# Minibinder changes against a BlaI/MecI/CopY family regulator

The target is a BlaI/MecI/CopY family transcriptional regulator from Actinomycetes, or possibly one domain of it.

Target sequence: MTQRGELERAVMQALWAADGSLTARDVAEHLADRDLAMTTVLTVLGRLESKGLVVRSRAGRAHTYAPAADRAEHTAELMRQALDSGGDRRDALVRFVDAVSDDDLAALRRALDER

Starting binder sequence: PPSYEEYYSEVFKFLANYPKIIYSKFAGFSEEDILEMFKLAIDLMEFAMEEGMSPEEGLELAVDKFEDFYEYLMEEEEEKEEEEEEEEEEEEKQ

A model of the two together, with the target as the first chain:
Amino acid sequence: MTQRGELERAVMQALWAADGSLTARDVAEHLADRDLAMTTVLTVLGRLESKGLVVRSRAGRAHTYAPAADRAEHTAELMRQALDSGGDRRDALVRFVDAVSDDDLAALRRALDER
Amino acid sequence: PPSYEEYYSEVFKFLANYPKIIYSKFAGFSEEDILEMFKLAIDLMEFAMEEGMSPEEGLELAVDKFEDFYEYLMEEEEEKEEEEEEEEEEEEKQ
Repeated sequence: MTQRGELERAVMQALWAADGSLTARDVAEHLADRDLAMTTVLTVLGRLESKGLVVRSRAGRAHTYAPAADRAEHTAELMRQALDSGGDRRDALVRFVDAVSDDDLAALRRALDER
Repeated sequence: PPSYEEYYSEVFKFLANYPKIIYSKFAGFSEEDILEMFKLAIDLMEFAMEEGMSPEEGLELAVDKFEDFYEYLMEEEEEKEEEEEEEEEEEEKQ
């Protein structure tokens, strides 16, 4: 995992933990343990915005940022993209099913039955 | 996708015009603040090139984040002024 990808994940986790939107300053404060320059935070927010993972809004003088999708929806989209970009889709699904926990397998079976 | 030469041309236009666009907004900022703004712009333009965005899209992204950094710096200046006023008031009461 690259340092760039690690920072992007940390920012997304801060946004999902918030009960609303955050300014860039708020994000930096949530990540204060990392000792990030404000320009680094803004660079990461810009990349996430360009990828469609965060939305920027103006609230007063400062812009605020919120995740474009909730955590579960985001995870589902990443799974879909991985499945689409992989080689043998069917083989990947079989291996995924073999690797999941029994609880997750039961949840998957319930979701399939409800379709 | 844009060629290296096409993209570099847009980055050069941004860097050459950046001081003119921001001088009235950034009067009084330190050289260090200005260097951080350039690093921000360069980092976002390089990201845009890696993602296959047009040079214009990359420039717009960089300018947008630059404005967010400007607002952050202005908030810091306002907080410093408030702290100085409070310290002066406390010294006068001693």

All structures, contacts and rankings here are computational predictions, not measurements.

## Helix 3 and the acidic face of helix 4

The first candidate combines E36S and D43S in binder helix 3 and ranks worse than the starting design, which remains the parent. The original side chains only graze target T39 and T43, respectively. Serine shortens both and removes their charge, but the candidate has no reliable pose, and neither change can be singled out.

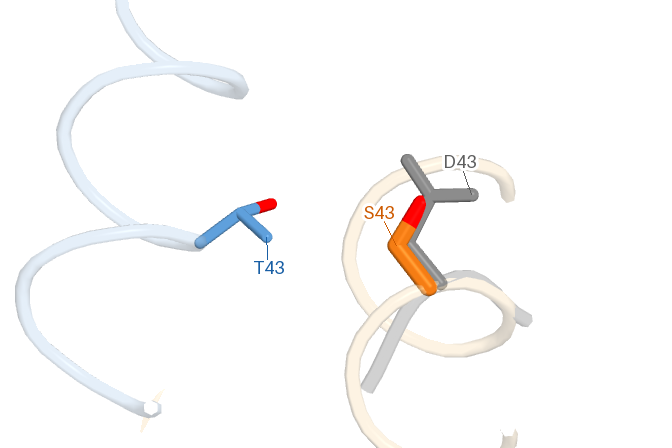
D43S near target T43, with the candidate overlaid on the parent's pose; in close-ups the old side chain is gray, the new one orange and target residues blue. The close-ups each come from a single predicted structure, whose polar contacts are dashed; the text follows the consensus of the predictions, so the two can differ.

Pairing E36F with E79D also ranks worse. The first change puts an aromatic ring where glutamate brushed target T39, and the second shortens a helix 4 side chain that forms a salt bridge with target R25. Aspartate may lack the reach, though the pose is too uncertain to tell.

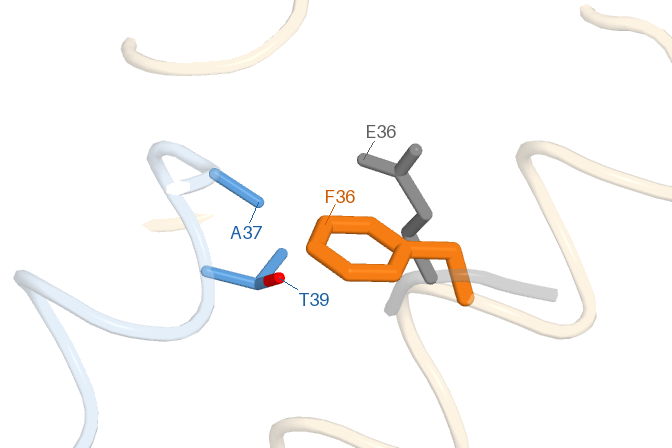
E36F near target A37 and T39, with the candidate overlaid on the parent's pose.

With D43N and K65R, the candidate ranks better and becomes the parent. Binder N43 gives up a marginal contact with target T43. In helix 4, R65 keeps the lysine's salt bridge to target E49 and its packing against G46, adds packing against L42, and hydrogen-bonds to target Y65 instead of just resting on it. Binder E67 also gains a salt bridge to target R56. Arginine's broad, donor-rich tip plausibly serves several partners at once, but this pair alone cannot assign the credit.

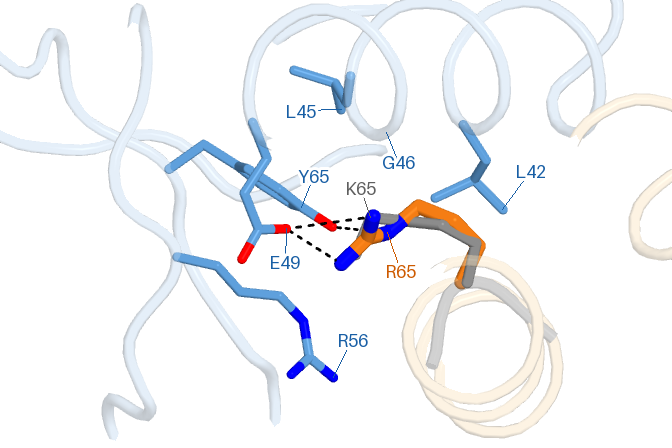
K65R among target L42, L45, G46, E49, R56 and Y65.

D64Q, in helix 4, leaves the ranking about the same and is not kept. Glutamine retains the packing and backbone hydrogen bond with target R56. It loses the salt bridge to that residue but also removes a negative charge close to target E49, so the two effects may offset each other.

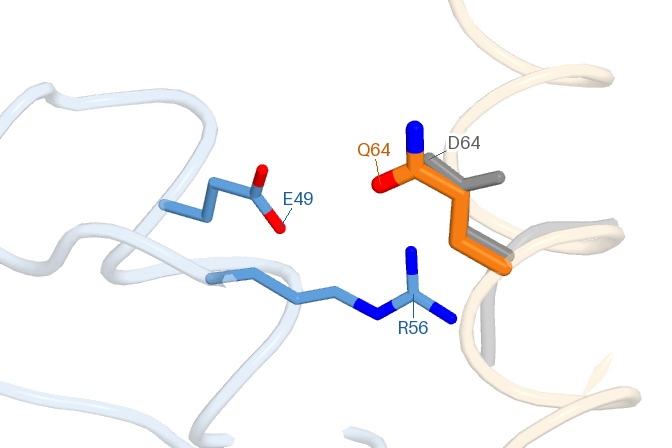
D64Q beside target E49 and R56.

A candidate carrying E71R and E79N, both in helix 4, ranks far worse. In the parent, E71 forms a salt bridge with target R58 and hydrogen bonds with H63, while E79 pairs with target R25. No dependable pose emerges for the candidate. Removing two acids and adding a base probably suits this arginine-rich surface poorly, although the individual costs are unknown.

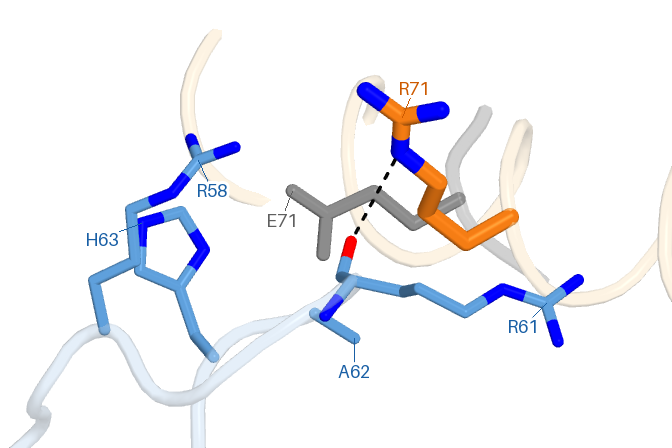
E71R near target R58, R61, A62 and H63.

E76K ranks better and is carried forward. The helix 4 glutamate has no persistent target contact, and the lysine only skims target R25, which shares its charge. Binder E71 meanwhile loses its salt bridge to target R58. These contacts do not explain the gain.

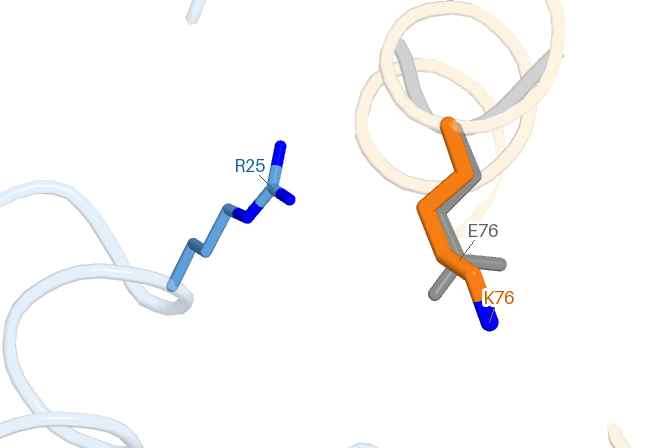
E76K near target R25.

Reverting position 65 with R65K ranks far worse. The arginine ties together target L42, G46, E49 and Y65, whereas the lysine candidate cannot be placed with confidence. Because charge is conserved and nothing else changes, arginine's shape and hydrogen bonding appear to be what matters. The parent keeps R65.

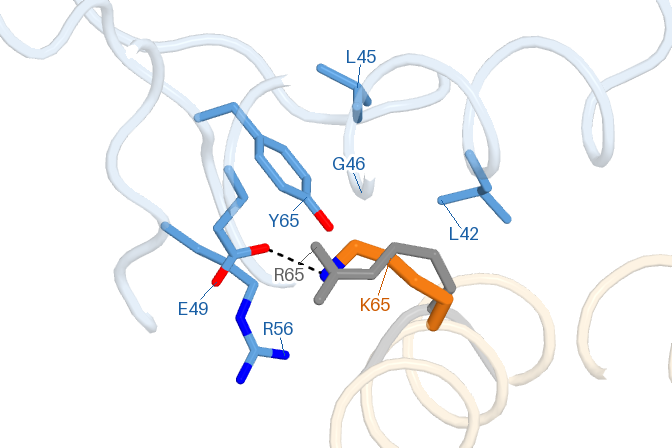
R65K among target L42, L45, G46, E49, R56 and Y65.

## Around the helix 3 contacts

E36D ranks better, giving a new parent. Here the glutamate hydrogen-bonds to target T39, while the shorter aspartate makes only a faint contact, so the gain does not come from any visible new interaction. A compact acid may suit this position, since the earlier serine and phenylalanine candidates both lacked the charge, but each of those carried a second change.

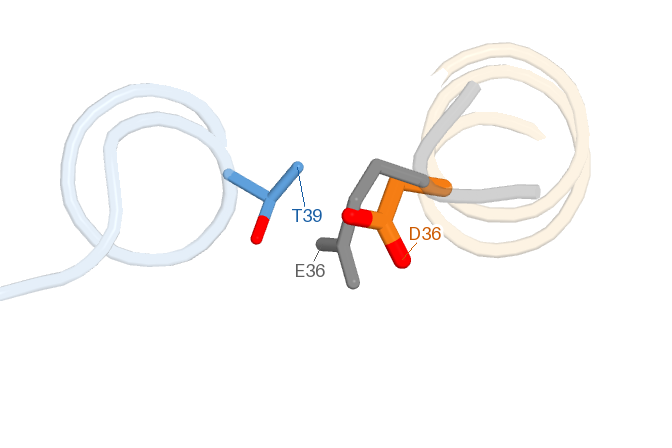
E36D beside target T39.

The F47Y candidate ranks worse. Both rings pack against target R47, and the added hydroxyl forms a hydrogen bond with target S50. Elsewhere, binder E71 trades its packing and salt bridge with target R61 for hydrogen bonds to H63. The hydroxyl may shift the fit or give up more in lost hydration than its bond returns, and F47 stays.

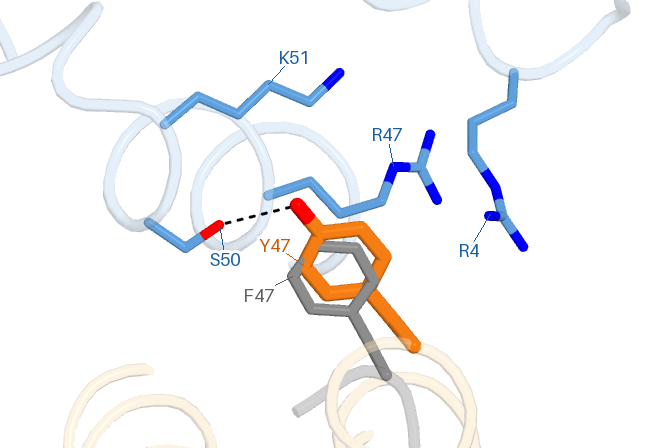
F47Y near target R4, R47, S50 and K51.

Introducing I34R into helix 3 also ranks worse. Neither side chain holds a target contact, yet binder L40 loses its packing on target T39, L44 loses target G46, and E71 loses its salt bridge to target R61. Replacing a hydrophobic residue with a charged one may disturb how the binder supports its contact helices.

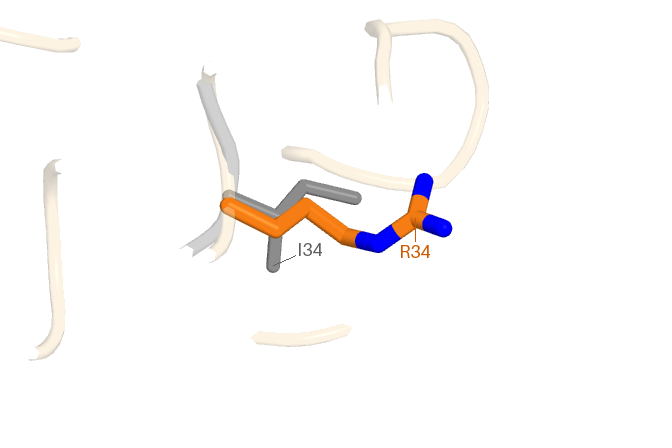
I34R, with no target residue close enough to be drawn.

## The R56 and E49 patch and the surrounding scaffold

Together, D64N and Y70F in helix 4 rank far worse. N64 keeps the packing and backbone hydrogen bond with target R56 but not the salt bridge. Position 70 has no stable target contact with or without its hydroxyl. Binder L40 and M53 also lose their packing on target T39 and S50, respectively, suggesting a wider change in fit that cannot be traced to either change alone.

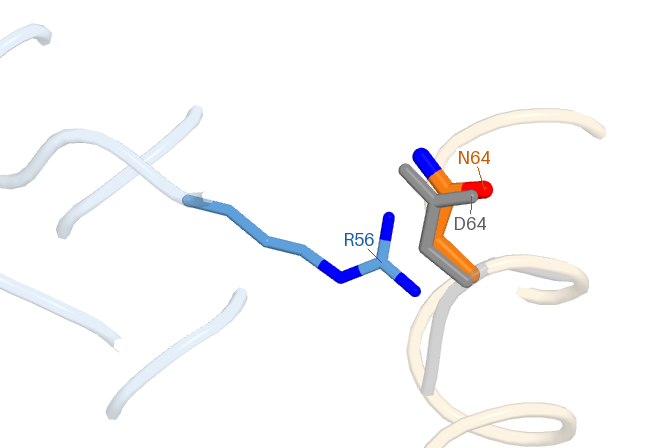
D64N beside target R56.

The ranking is essentially unchanged by E31K, and the parent is retained. This helix 3 position makes no lasting target contact with either charge, which probably explains its tolerance. Binder E71 stops packing against target R61 without evident cost.

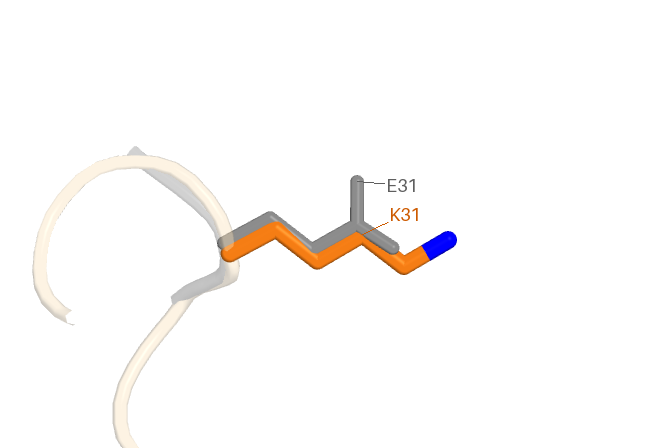
E31K, with no target residue close enough to be drawn.

S9R combined with D64N ranks far worse. Position 9, in helix 1, does not engage the target as either serine or arginine. N64 again lacks the salt bridge to target R56, and binder E71 loses both its packing and its salt bridge with target R61.

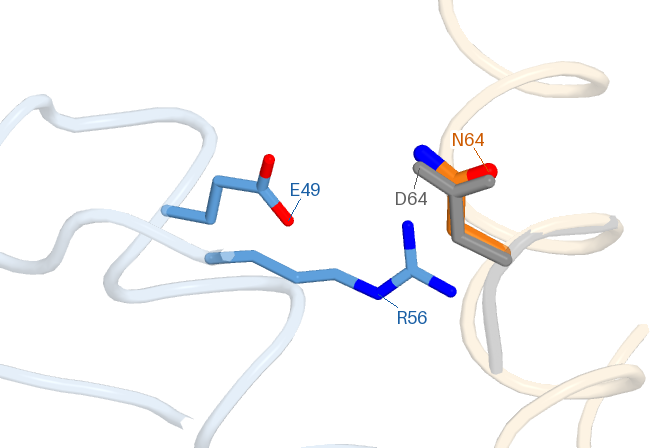
D64N near target E49 and R56.

On its own, D64N ranks worse. Asparagine replaces the salt bridge to target R56 with a hydrogen bond, while binder E71 moves from target R61 to H63 and L44 loses target G46. Glutamine was tolerated in an earlier parent, so lost charge is probably not the whole explanation, and side-chain length or the background may matter. The larger drops in the two preceding D64N candidates suggest that Y70F and S9R each add a cost in that setting.

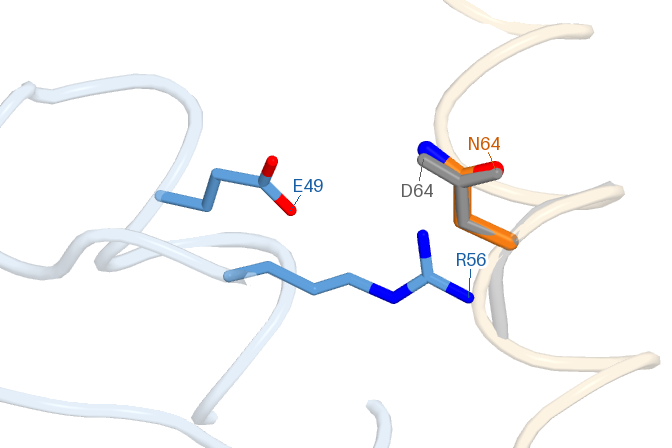
D64N alongside target E49 and R56.

R65K, now made in the parent containing D36, again ranks far worse. The arginine's contacts with target L42, G46, E49 and Y65 give way to an unresolved binding mode. The repeat strengthens the inference that positive charge alone is insufficient here.

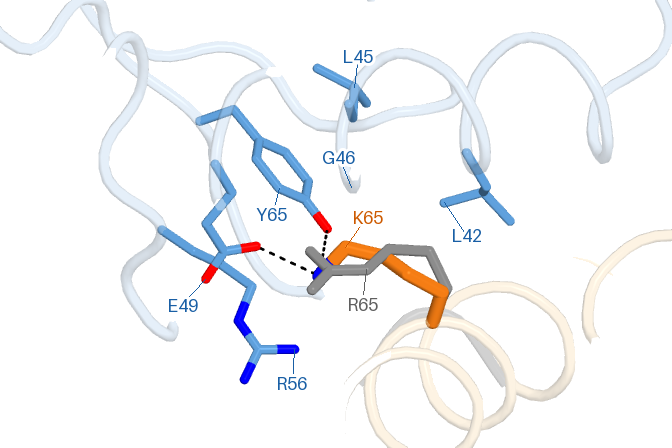
R65K near target L42, L45, G46, E49, R56 and Y65.

Combining F47Y with D64N ranks worse, as each change does separately. Binder Y47 hydrogen-bonds to target S50 and N64 to target R56, but the salt bridges from binder positions 64 and 71 to target R56 and R61 are gone. The added hydrogen bonds apparently do not compensate.

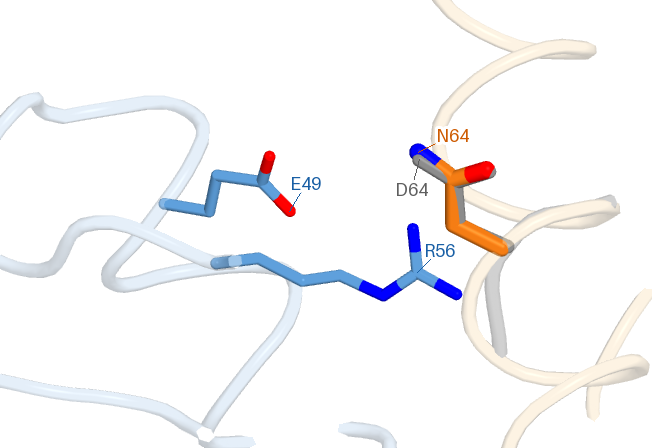
D64N next to target E49 and R56.

## The supporting fold and the M38 patch

With Y23M in helix 2, the candidate ranks worse. Neither residue has a sustained target contact. Binder F47 gains packing on target K51, but L40 loses target T39 and E71 loses target R61. The effect is presumably indirect, perhaps because flexible methionine braces the fold less well than an aromatic ring.

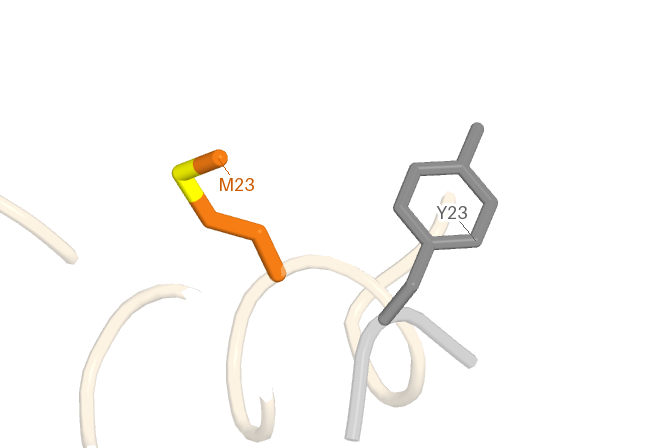
Y23M, with the parent binder overlaid on the new pose and no target residue close enough to be drawn.

F29L, in a binder loop, likewise ranks worse. This position also lacks steady target contacts, and the same shifts appear at binder F47, L40 and E71. The smaller leucine may leave the binder's own packing less complete, though the interface contacts cannot establish this.

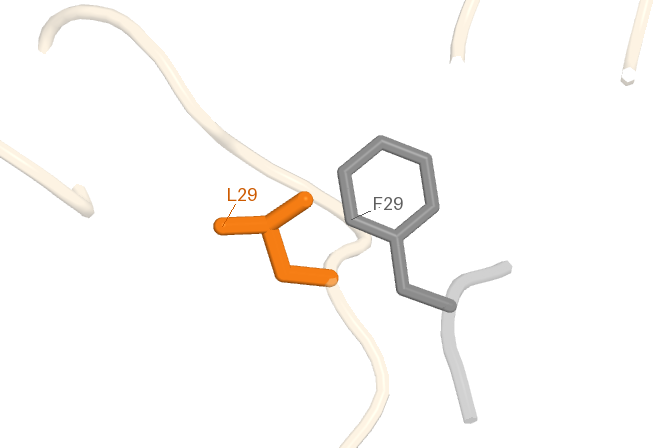
F29L, with no target residue close enough to be drawn.

Y72L, in helix 4, ranks far worse. Leucine still packs against target R25 and M38, as tyrosine does, while binder L44 loses its contact with target G46. The retained partners give little hint of so large a drop. A flat aromatic ring probably lies against the arginine and methionine side chains better than a branched aliphatic group can.

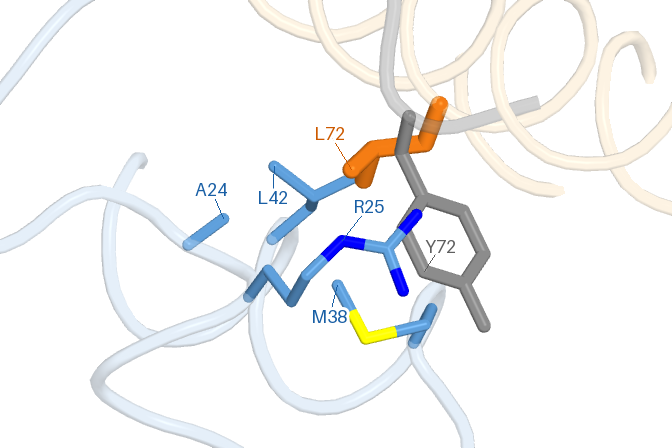
Y72L among target A24, R25, M38 and L42.

## The resulting design

The best design carries E36D, D43N, K65R and E76K. It ranks far better than the start and has a confidently predicted interface.

Final binder sequence: PPSYEEYYSEVFKFLANYPKIIYSKFAGFSEEDILDMFKLAINLMEFAMEEGMSPEEGLELAVDRFEDFYEYLMEKEEEKEEEEEEEEEEEEKQ

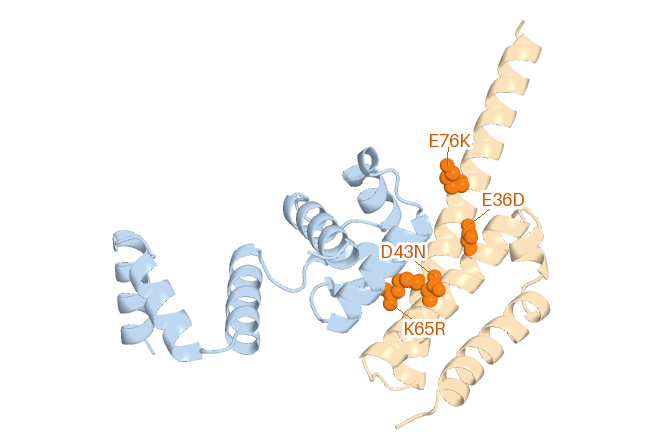
The whole final complex, with the target in pale blue, the binder in pale orange and side chains that differ from the start as orange spheres.

## What the predictions favor

The modelled interface centres on hydrophobic packing along the target helix running from M38 to S50. Binder L40, L44 and F69 cover target M38, T39, L42, T43 and G46, while M53 and L61 meet target S50; none of these binder positions was varied. At the edges, the predictions favor phenylalanine over tyrosine at binder position 47, against target R47, and strongly favor tyrosine over leucine at position 72, against target R25 and M38.

The best-supported polar preference is arginine at binder position 65, which combines packing, a salt bridge to target E49 and a hydrogen bond to target Y65. Around it, acids meet the target's arginines: binder D64, E67 and D68 pair with R56, E71 and E78 with R61, and E75 and E79 with R25. Glutamine at 64 was tolerated in an earlier parent. D36 and K76 are favored for reasons the contacts leave unclear, and N43 was never tested alone.

The predictions argue against lysine at 65, asparagine at 64, and removing the acids at 71 and 79 together. They also favor keeping binder Y23, F29 and I34, which appear to support the interface without steadily touching the target.